Side-chain changes in a minibinder designed against a DUF1488 domain

A phenylalanine in a loop near the N-terminus is the most distinctive feature of this site on a DUF1488 domain-containing protein from Burkholderiaceae. The site runs from that loop onto the neighboring strands, and the binder is a helical minibinder of 94 residues. All structures and changes in binding described here are predictions, not measurements.

Target sequence: MANPFGWLFVRDGNDVLFNMAYGNKAVQVRVTHEALCDALGSSGSMSGDEDAIINNRDQIFKIALAKANAGEGPPIVIRRADLAA

Starting binder sequence: MILNKEDVEELIEYIVELAAENFGLSEEIESKILDEVIEDFKKRPGGMSPEEFFDEMFDLLMRLLKENGYDNVDEKFVRAIIERVINFLIKQNQ

In silico complex, binder last:
């Protein structure tokens, strides 16, 4: 049955955490405040931060997967510099 | 508000499913934890408040996750999962 709860986000300070599937397990991802506001255009509210992640999920997952594949341990941190053009 | 046994079982089913998704539990472990949590709450002789359920569910789920090899689970997510599901059920009943 479809899960009605959607994507679960948790606030940690000014950053946002979520869990990403990685192989047969899950890994925690942290998106920094600067990444959210400066690179992804978040308003800075929790709903704005969540929307910024959802709207940019393909880029975020690509970066997080690349970092995990390179051996970065959880939390996989996505910083402003990772999202720079 | 007082949660009846049907409410408690519904909460448990959603919480364990959401935990399995967020922590990557195998189907075997998910089923095992679900059965153990339901069995444990069935021992309770009466209804319970949402606050009592949260506290007992948090402690039990943290213990079972650790016992089943998920000992690095972030408790912030466990709390968020339980809270999200409780809030969903309460709004459903308004």
């Amino acid at each position: 049955m479809a899960n009605p709860f959607g994507w679960l986000f948790v606030r940690d300070g000014n950053d946002v955490l979520f869990n990403m599937a990685y192989g047969n397990k899950a890994v925690q991802v942290r998106v920094t405040h600067e990444a959210l506001c400066d690179a992804l255009g978040s308003s800075g509210s929790m709903s704005g931060d969540e929307d910024a992640i959802i709207n940019n999920r393909d880029q975020i997952f690509k970066i997080a997967l690349a970092k995990a594949n390179a051996g970065e341990g959880p939390p996989i941190v996505i910083r402003r510099a990772d999202l720079a053009a | 508000m007082i949660l009846n046994k049907e409410d408690v079982e519904e909460l448990i089913e959603y919480i364990v499913e959401l935990a399995a998704e967020n922590f990557g539990l195998s189907e075997e472990i998910e089923s095992k934890i679900l059965d153990e949590v339901i069995e444990d709450f069935k021992k309770r002789p009466g209804g319970m408040s949402p606050e009592e359920f949260f506290d007992e569910m948090f402690d039990l789920l943290m213990r079972l996750l650790k016992e089943n090899g998920y000992d690095n689970v972030d408790e912030k997510f466990v709390r968020a999962i339980i809270e999200r599901v409780i809030n969903f059920l309460i709004k459903q009943n308004q």

The phenylalanine is the target's F5. In the starting design it is surrounded by Y14 and L18 of the binder's helix 1 and by R84, V85 and F88 of helix 4. Nearby, the binder's N22, F77, A80 and I81 gather around the target's L8. The binder's E21 and D74 form hydrogen bonds to the target's N3 and Q28, respectively. Each mutant is made from, and compared with, the best design so far, called the working design. Mutated positions always belong to the binder.

The first mutant, N to W at position 22, scores far below the working design. The asparagine in helix 1 rests against the target's L8, whereas the tryptophan mutant cannot be placed on the target with confidence. A large indole ring may not fit here, although no dependable structure is available to show this.

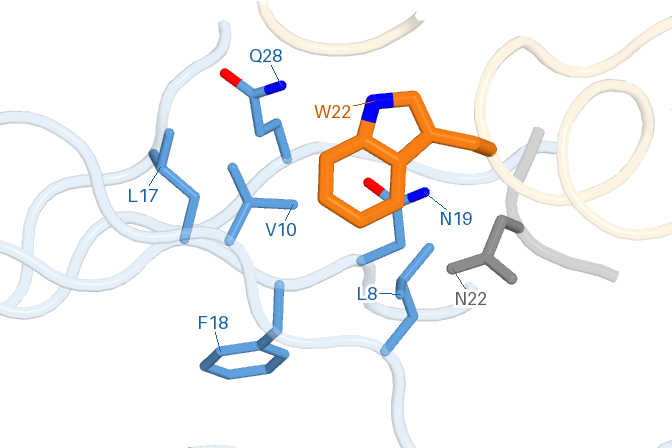
N to W at position 22 near the target's L8, F18 and N19, with the old side chain gray, the new one orange and target residues blue. Dashes in these pictures mark polar contacts in a single prediction; the description keeps to bonds found in a majority of the models.

N to L at position 22 also gives a large predicted loss, again with no reliable binding mode. Leucine is close to asparagine in size and might seem a natural partner for the target's L8. Hydrophobicity alone is evidently not enough, and the shape of the side chain may matter.

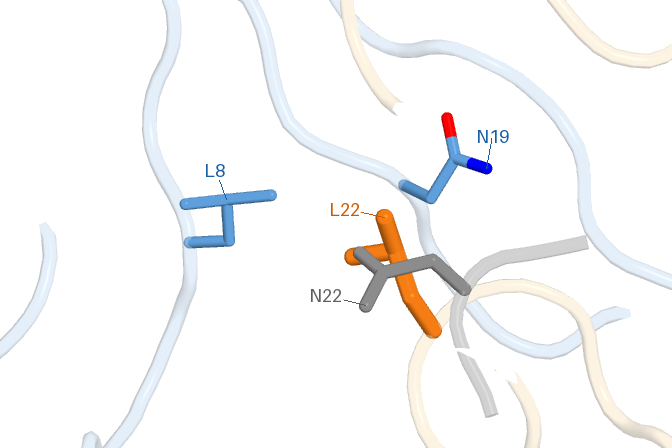
N to L at position 22, shown with the target's L8 and N19.

A mutant combining E to L at position 21, N to F at position 22, D to M at position 74 and F to L at position 77 is much less likely to bind, by the model. Its placement is uncertain. Leucine and methionine cannot reproduce the hydrogen bonds to the target's N3 and Q28, and both aromatic and polar contacts around the target's L8 are altered at once, so no single cause can be assigned.

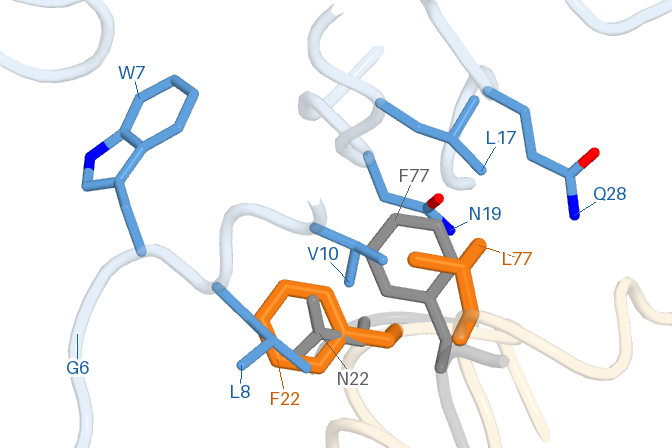
F to L at position 77 and N to F at position 22, with target residues including L8, V10, L17 and N19.

Together, E to R at position 17, D to N at position 74, K to R at position 76 and V to I at position 85 lower the predicted affinity. The binder's R76 forms a salt bridge with the target's D12 and a hydrogen bond to the backbone of R11, where lysine lay against V10 and D12. N74 keeps the bond to the target's Q28, while R17 loses a faint contact with M1. I85 still meets the target's F5, but the binder's L18 loses F5 and its F88 loses P4. The new polar contacts may not make up for this looser packing.

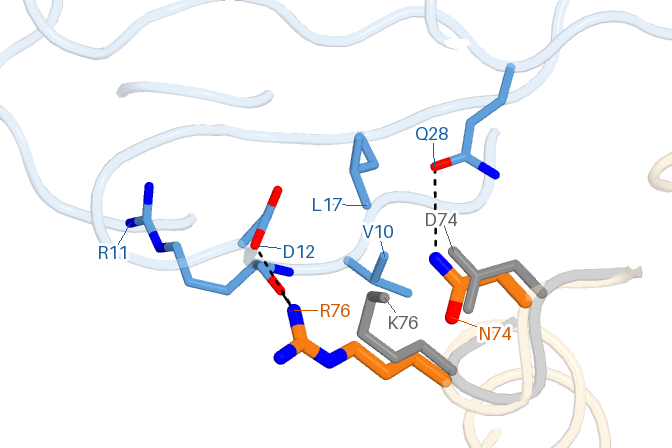
K to R at position 76 and D to N at position 74, with the target's V10, R11, D12 and Q28.

On its own, F to L at position 77 is predicted to destabilize the complex severely. The helix 4 phenylalanine spans the target's L8, V10, L17, F18, N19 and Q28, and with leucine no convincing complex emerges. A broad, flat ring probably covers this strand surface in a way that leucine cannot. This mutation could by itself account for the earlier loss in the mutant that contained it.

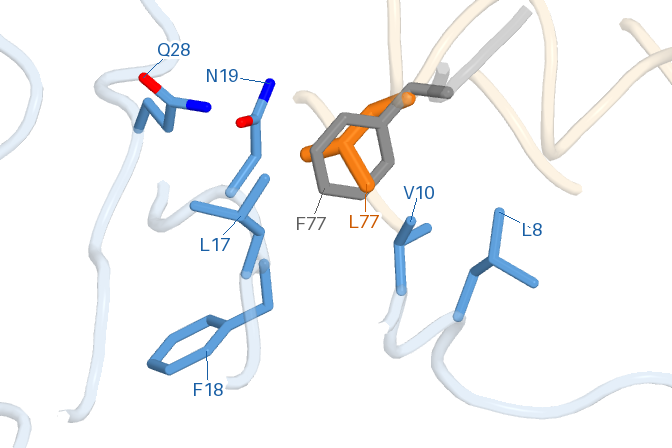
F to L at position 77 beside the target's L8, V10, L17, F18, N19 and Q28.

Predicted affinity is far lower with L to F at position 18, F to L at position 23, D to R at position 74 and I to V at position 81. The original residues pack on the target's F5, graze N19 and A26, bond to Q28 and pack on L8, respectively. The mutant has no well-defined position on the target, and the effects cannot be separated.

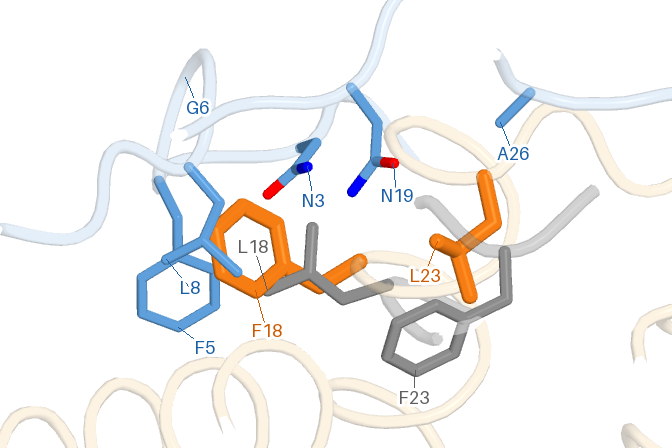
L to F at position 18 and F to L at position 23, with target residues including F5, L8, N19 and A26.

F to I at position 23 brings a large predicted loss, leaving the binding mode unresolved. The contacts do not explain this, since the phenylalanine only brushes the target's N19 and A26. It may instead support the binder's own structure at the end of helix 1.

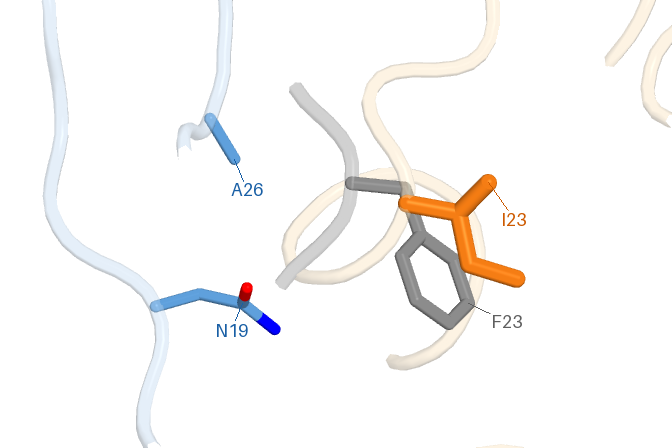
F to I at position 23, shown with the target's N19 and A26.

The next mutant carries N to S at position 22, F to W at position 77, A to W at position 80 and F to L at position 88, and it scores far below the working design. No trustworthy arrangement of the complex is found. Both tryptophans replace residues touching the target's L8 and could crowd it, while leucine removes a ring from P4 and F5. Any of the mutations could contribute.

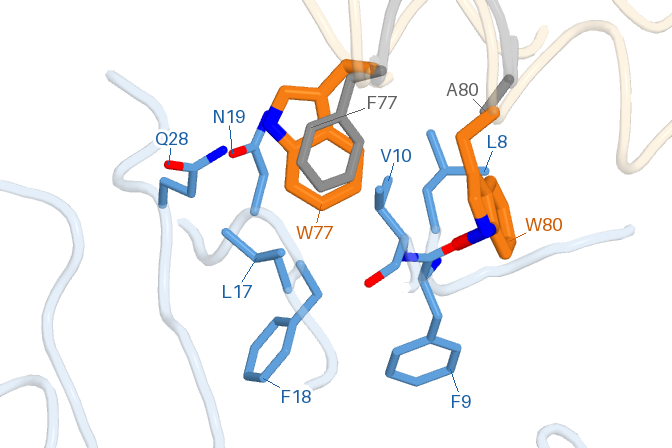
F to W at position 77 and A to W at position 80, with target residues including L8, V10, L17 and F18.

F to W at position 88 gives a predicted gain, and this mutant becomes the working design. The helix 4 tryptophan packs on the target's P4 and F5, just as phenylalanine did. Proline and phenylalanine both pack well against aromatic faces, so the larger ring plausibly covers the same partners more fully.

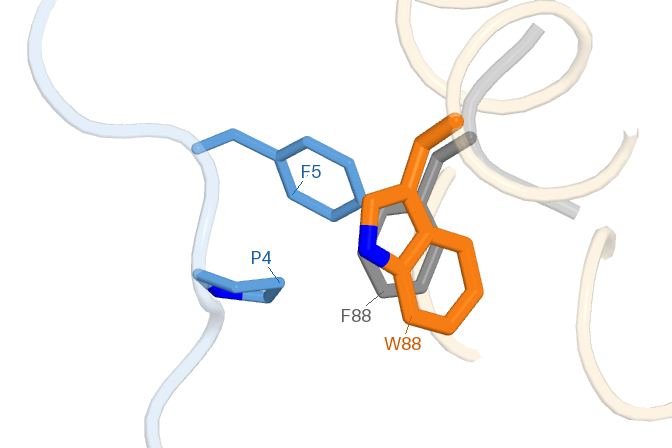
F to W at position 88 beside the target's P4 and F5.

E to S at position 17 leaves the predicted affinity essentially unchanged, and is not kept. In the working design this helix 1 glutamate lies against the target's M1, whereas serine forms a hydrogen bond to the backbone of M1. One modest contact with a probably mobile chain end seems to be worth about as much as another.

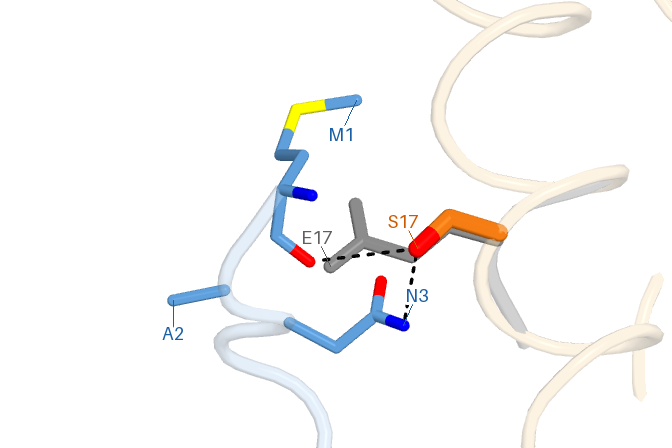
E to S at position 17 beside the target's M1, A2 and N3.

I to A at position 81 is predicted to destabilize the complex. Isoleucine packs against the target's L8 from helix 4, but alanine hardly reaches it. The binder's L18 and R84 gain contact with L8, while its A80 loses L8, E17 loses M1 and W88 loses P4. The shorter side chain appears to leave a gap that the neighbors only partly make good.

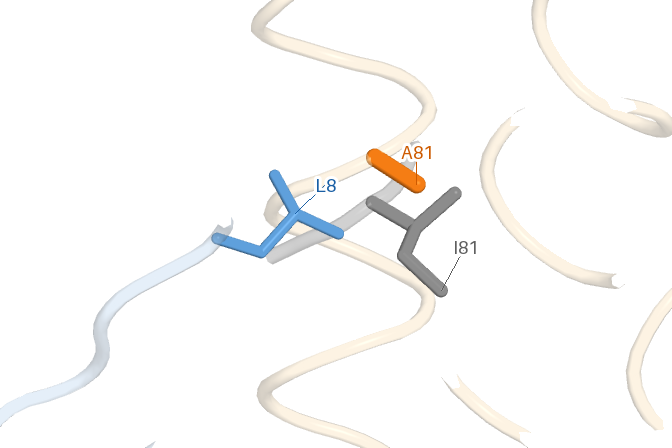
I to A at position 81, shown with the target's L8.

With Y to L at position 14, the design is less likely to bind, by the model. In the working design the helix 1 tyrosine covers the target's N3, P4 and F5, whereas leucine reaches only F5. The binder's E17 also loses M1, although its N22 gains a backbone hydrogen bond to the target's N19. The long aromatic side chain seems better suited to spanning the loop.

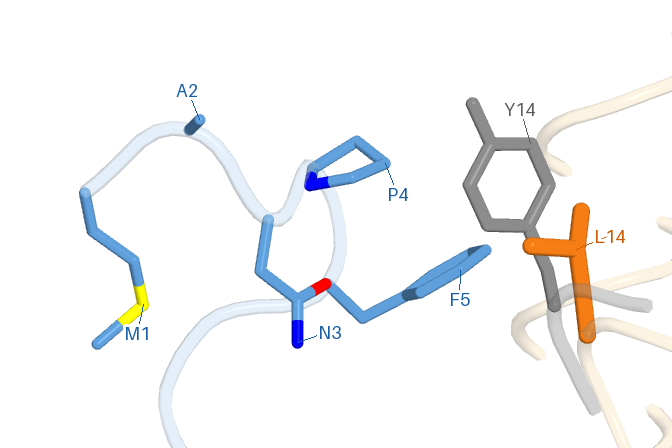
Y to L at position 14 beside the target's N3, P4 and F5.

Combining Y to L at position 14 with F to Q at position 23, G to S at position 24 and A to L at position 80 produces a large predicted loss. The binder's L14 now makes no lasting target contact. Its Q23 only skims the target's N19 and A26, S24 meets K25, and L80 stays on L8. Elsewhere, F77 loses the target's Q28, W88 loses P4 and R84 loses its bond to the F5 backbone. The loss exceeds that from position 14 alone, so the other mutations probably add to it.

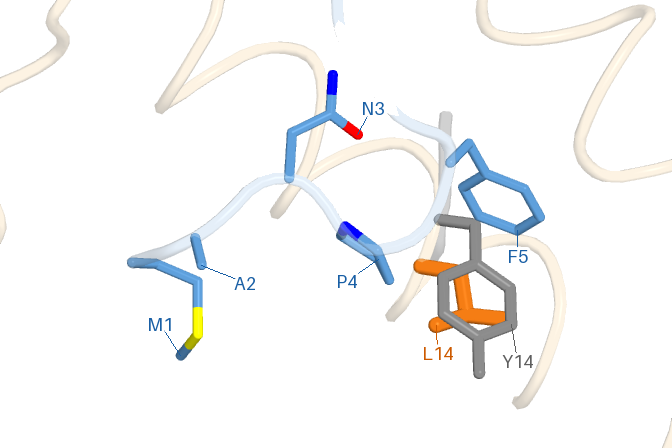
Y to L at position 14 in the combined mutant, with the target's M1 through F5.

G to F at position 24 scores below the working design. This glycine, in the loop after helix 1, makes only glancing contact with the target's N24 and A26. Phenylalanine packs on the target's M20, A21 and A26, but the binder's E17 loses M1. The added packing brings no net benefit, perhaps because the bulky ring shifts the binder.

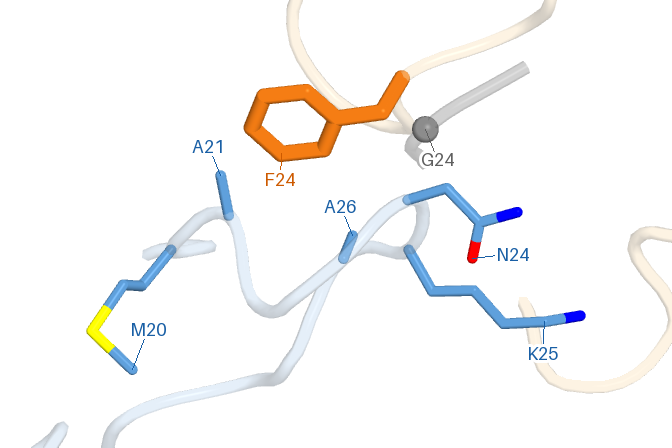
G to F at position 24 beside the target's M20, A21, N24, K25 and A26.

G to V at position 24 raises the predicted affinity and is carried forward with W88. Valine settles against the target's A21, N24, K25 and A26, where glycine had little to offer. The binder's N22 also exchanges a side-chain hydrogen bond to the target's N19 for one made by its backbone. A compact, branched side chain seems to fit this turn in the target better than a large ring does.

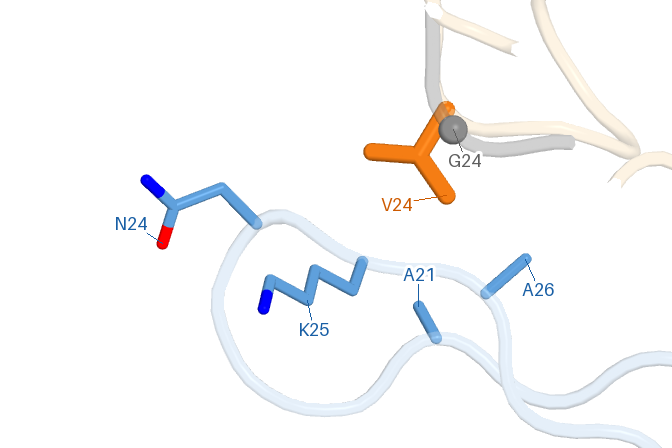
G to V at position 24 beside the target's A21, N24, K25 and A26.

E to S at position 17, N to V at position 22, G to R at position 47 and R to K at position 84 are together predicted to stabilize the complex, and all are kept. The binder's V22 retains the contact with the target's L8 and the backbone bond to N19, and adds packing on N19. K84, like arginine, packs on the target's F5 and bonds to its backbone, but also bonds to the backbone of W7. Neither S17 nor R47 has a persistent target contact. Positions 22 and 84 are therefore the likeliest sources of the gain, though neither change is tested alone. Valine may fit where leucine did not because it is shorter, but the surrounding sequence has changed too.

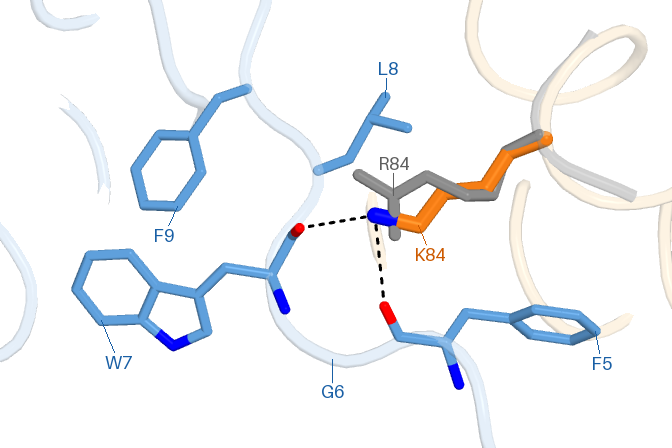
R to K at position 84 beside the target's F5, G6, W7 and L8.

This mutant is the best design overall. It differs from the start by S17, V22, V24, R47, K84 and W88, scores far above it, and has a confidently predicted interface.

Final binder sequence: MILNKEDVEELIEYIVSLAAEVFVLSEEIESKILDEVIEDFKKRPGRMSPEEFFDEMFDLLMRLLKENGYDNVDEKFVRAIIEKVINWLIKQNQ

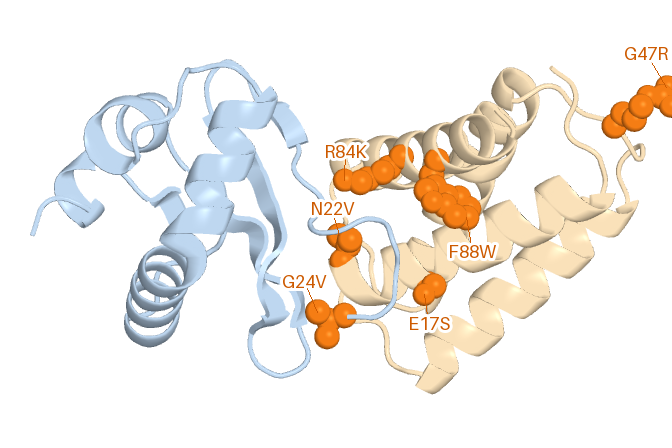
The whole final complex, with the target pale blue, the binder pale orange and the side chains that differ from the start as orange spheres.

The predictions favor a binder that encloses the target's P4 and F5 with large aromatic side chains, tyrosine at position 14 and tryptophan at position 88, with L18 and V85 also packing on F5. They favor phenylalanine at position 77 on the strands, isoleucine at position 81 against the target's L8, and valine at position 24 against the turn from A21 to A26. The binder's V22 and K84 are supported only in combination, while its E21 and D74 supply hydrogen bonds whose separate value is untested. Changes to avoid, by the model, are smaller side chains at positions 14, 77 and 81, tryptophan or leucine at position 22, a bulky ring at position 24, and replacement of the binder's F23, which seems to matter despite its slight contact with the target.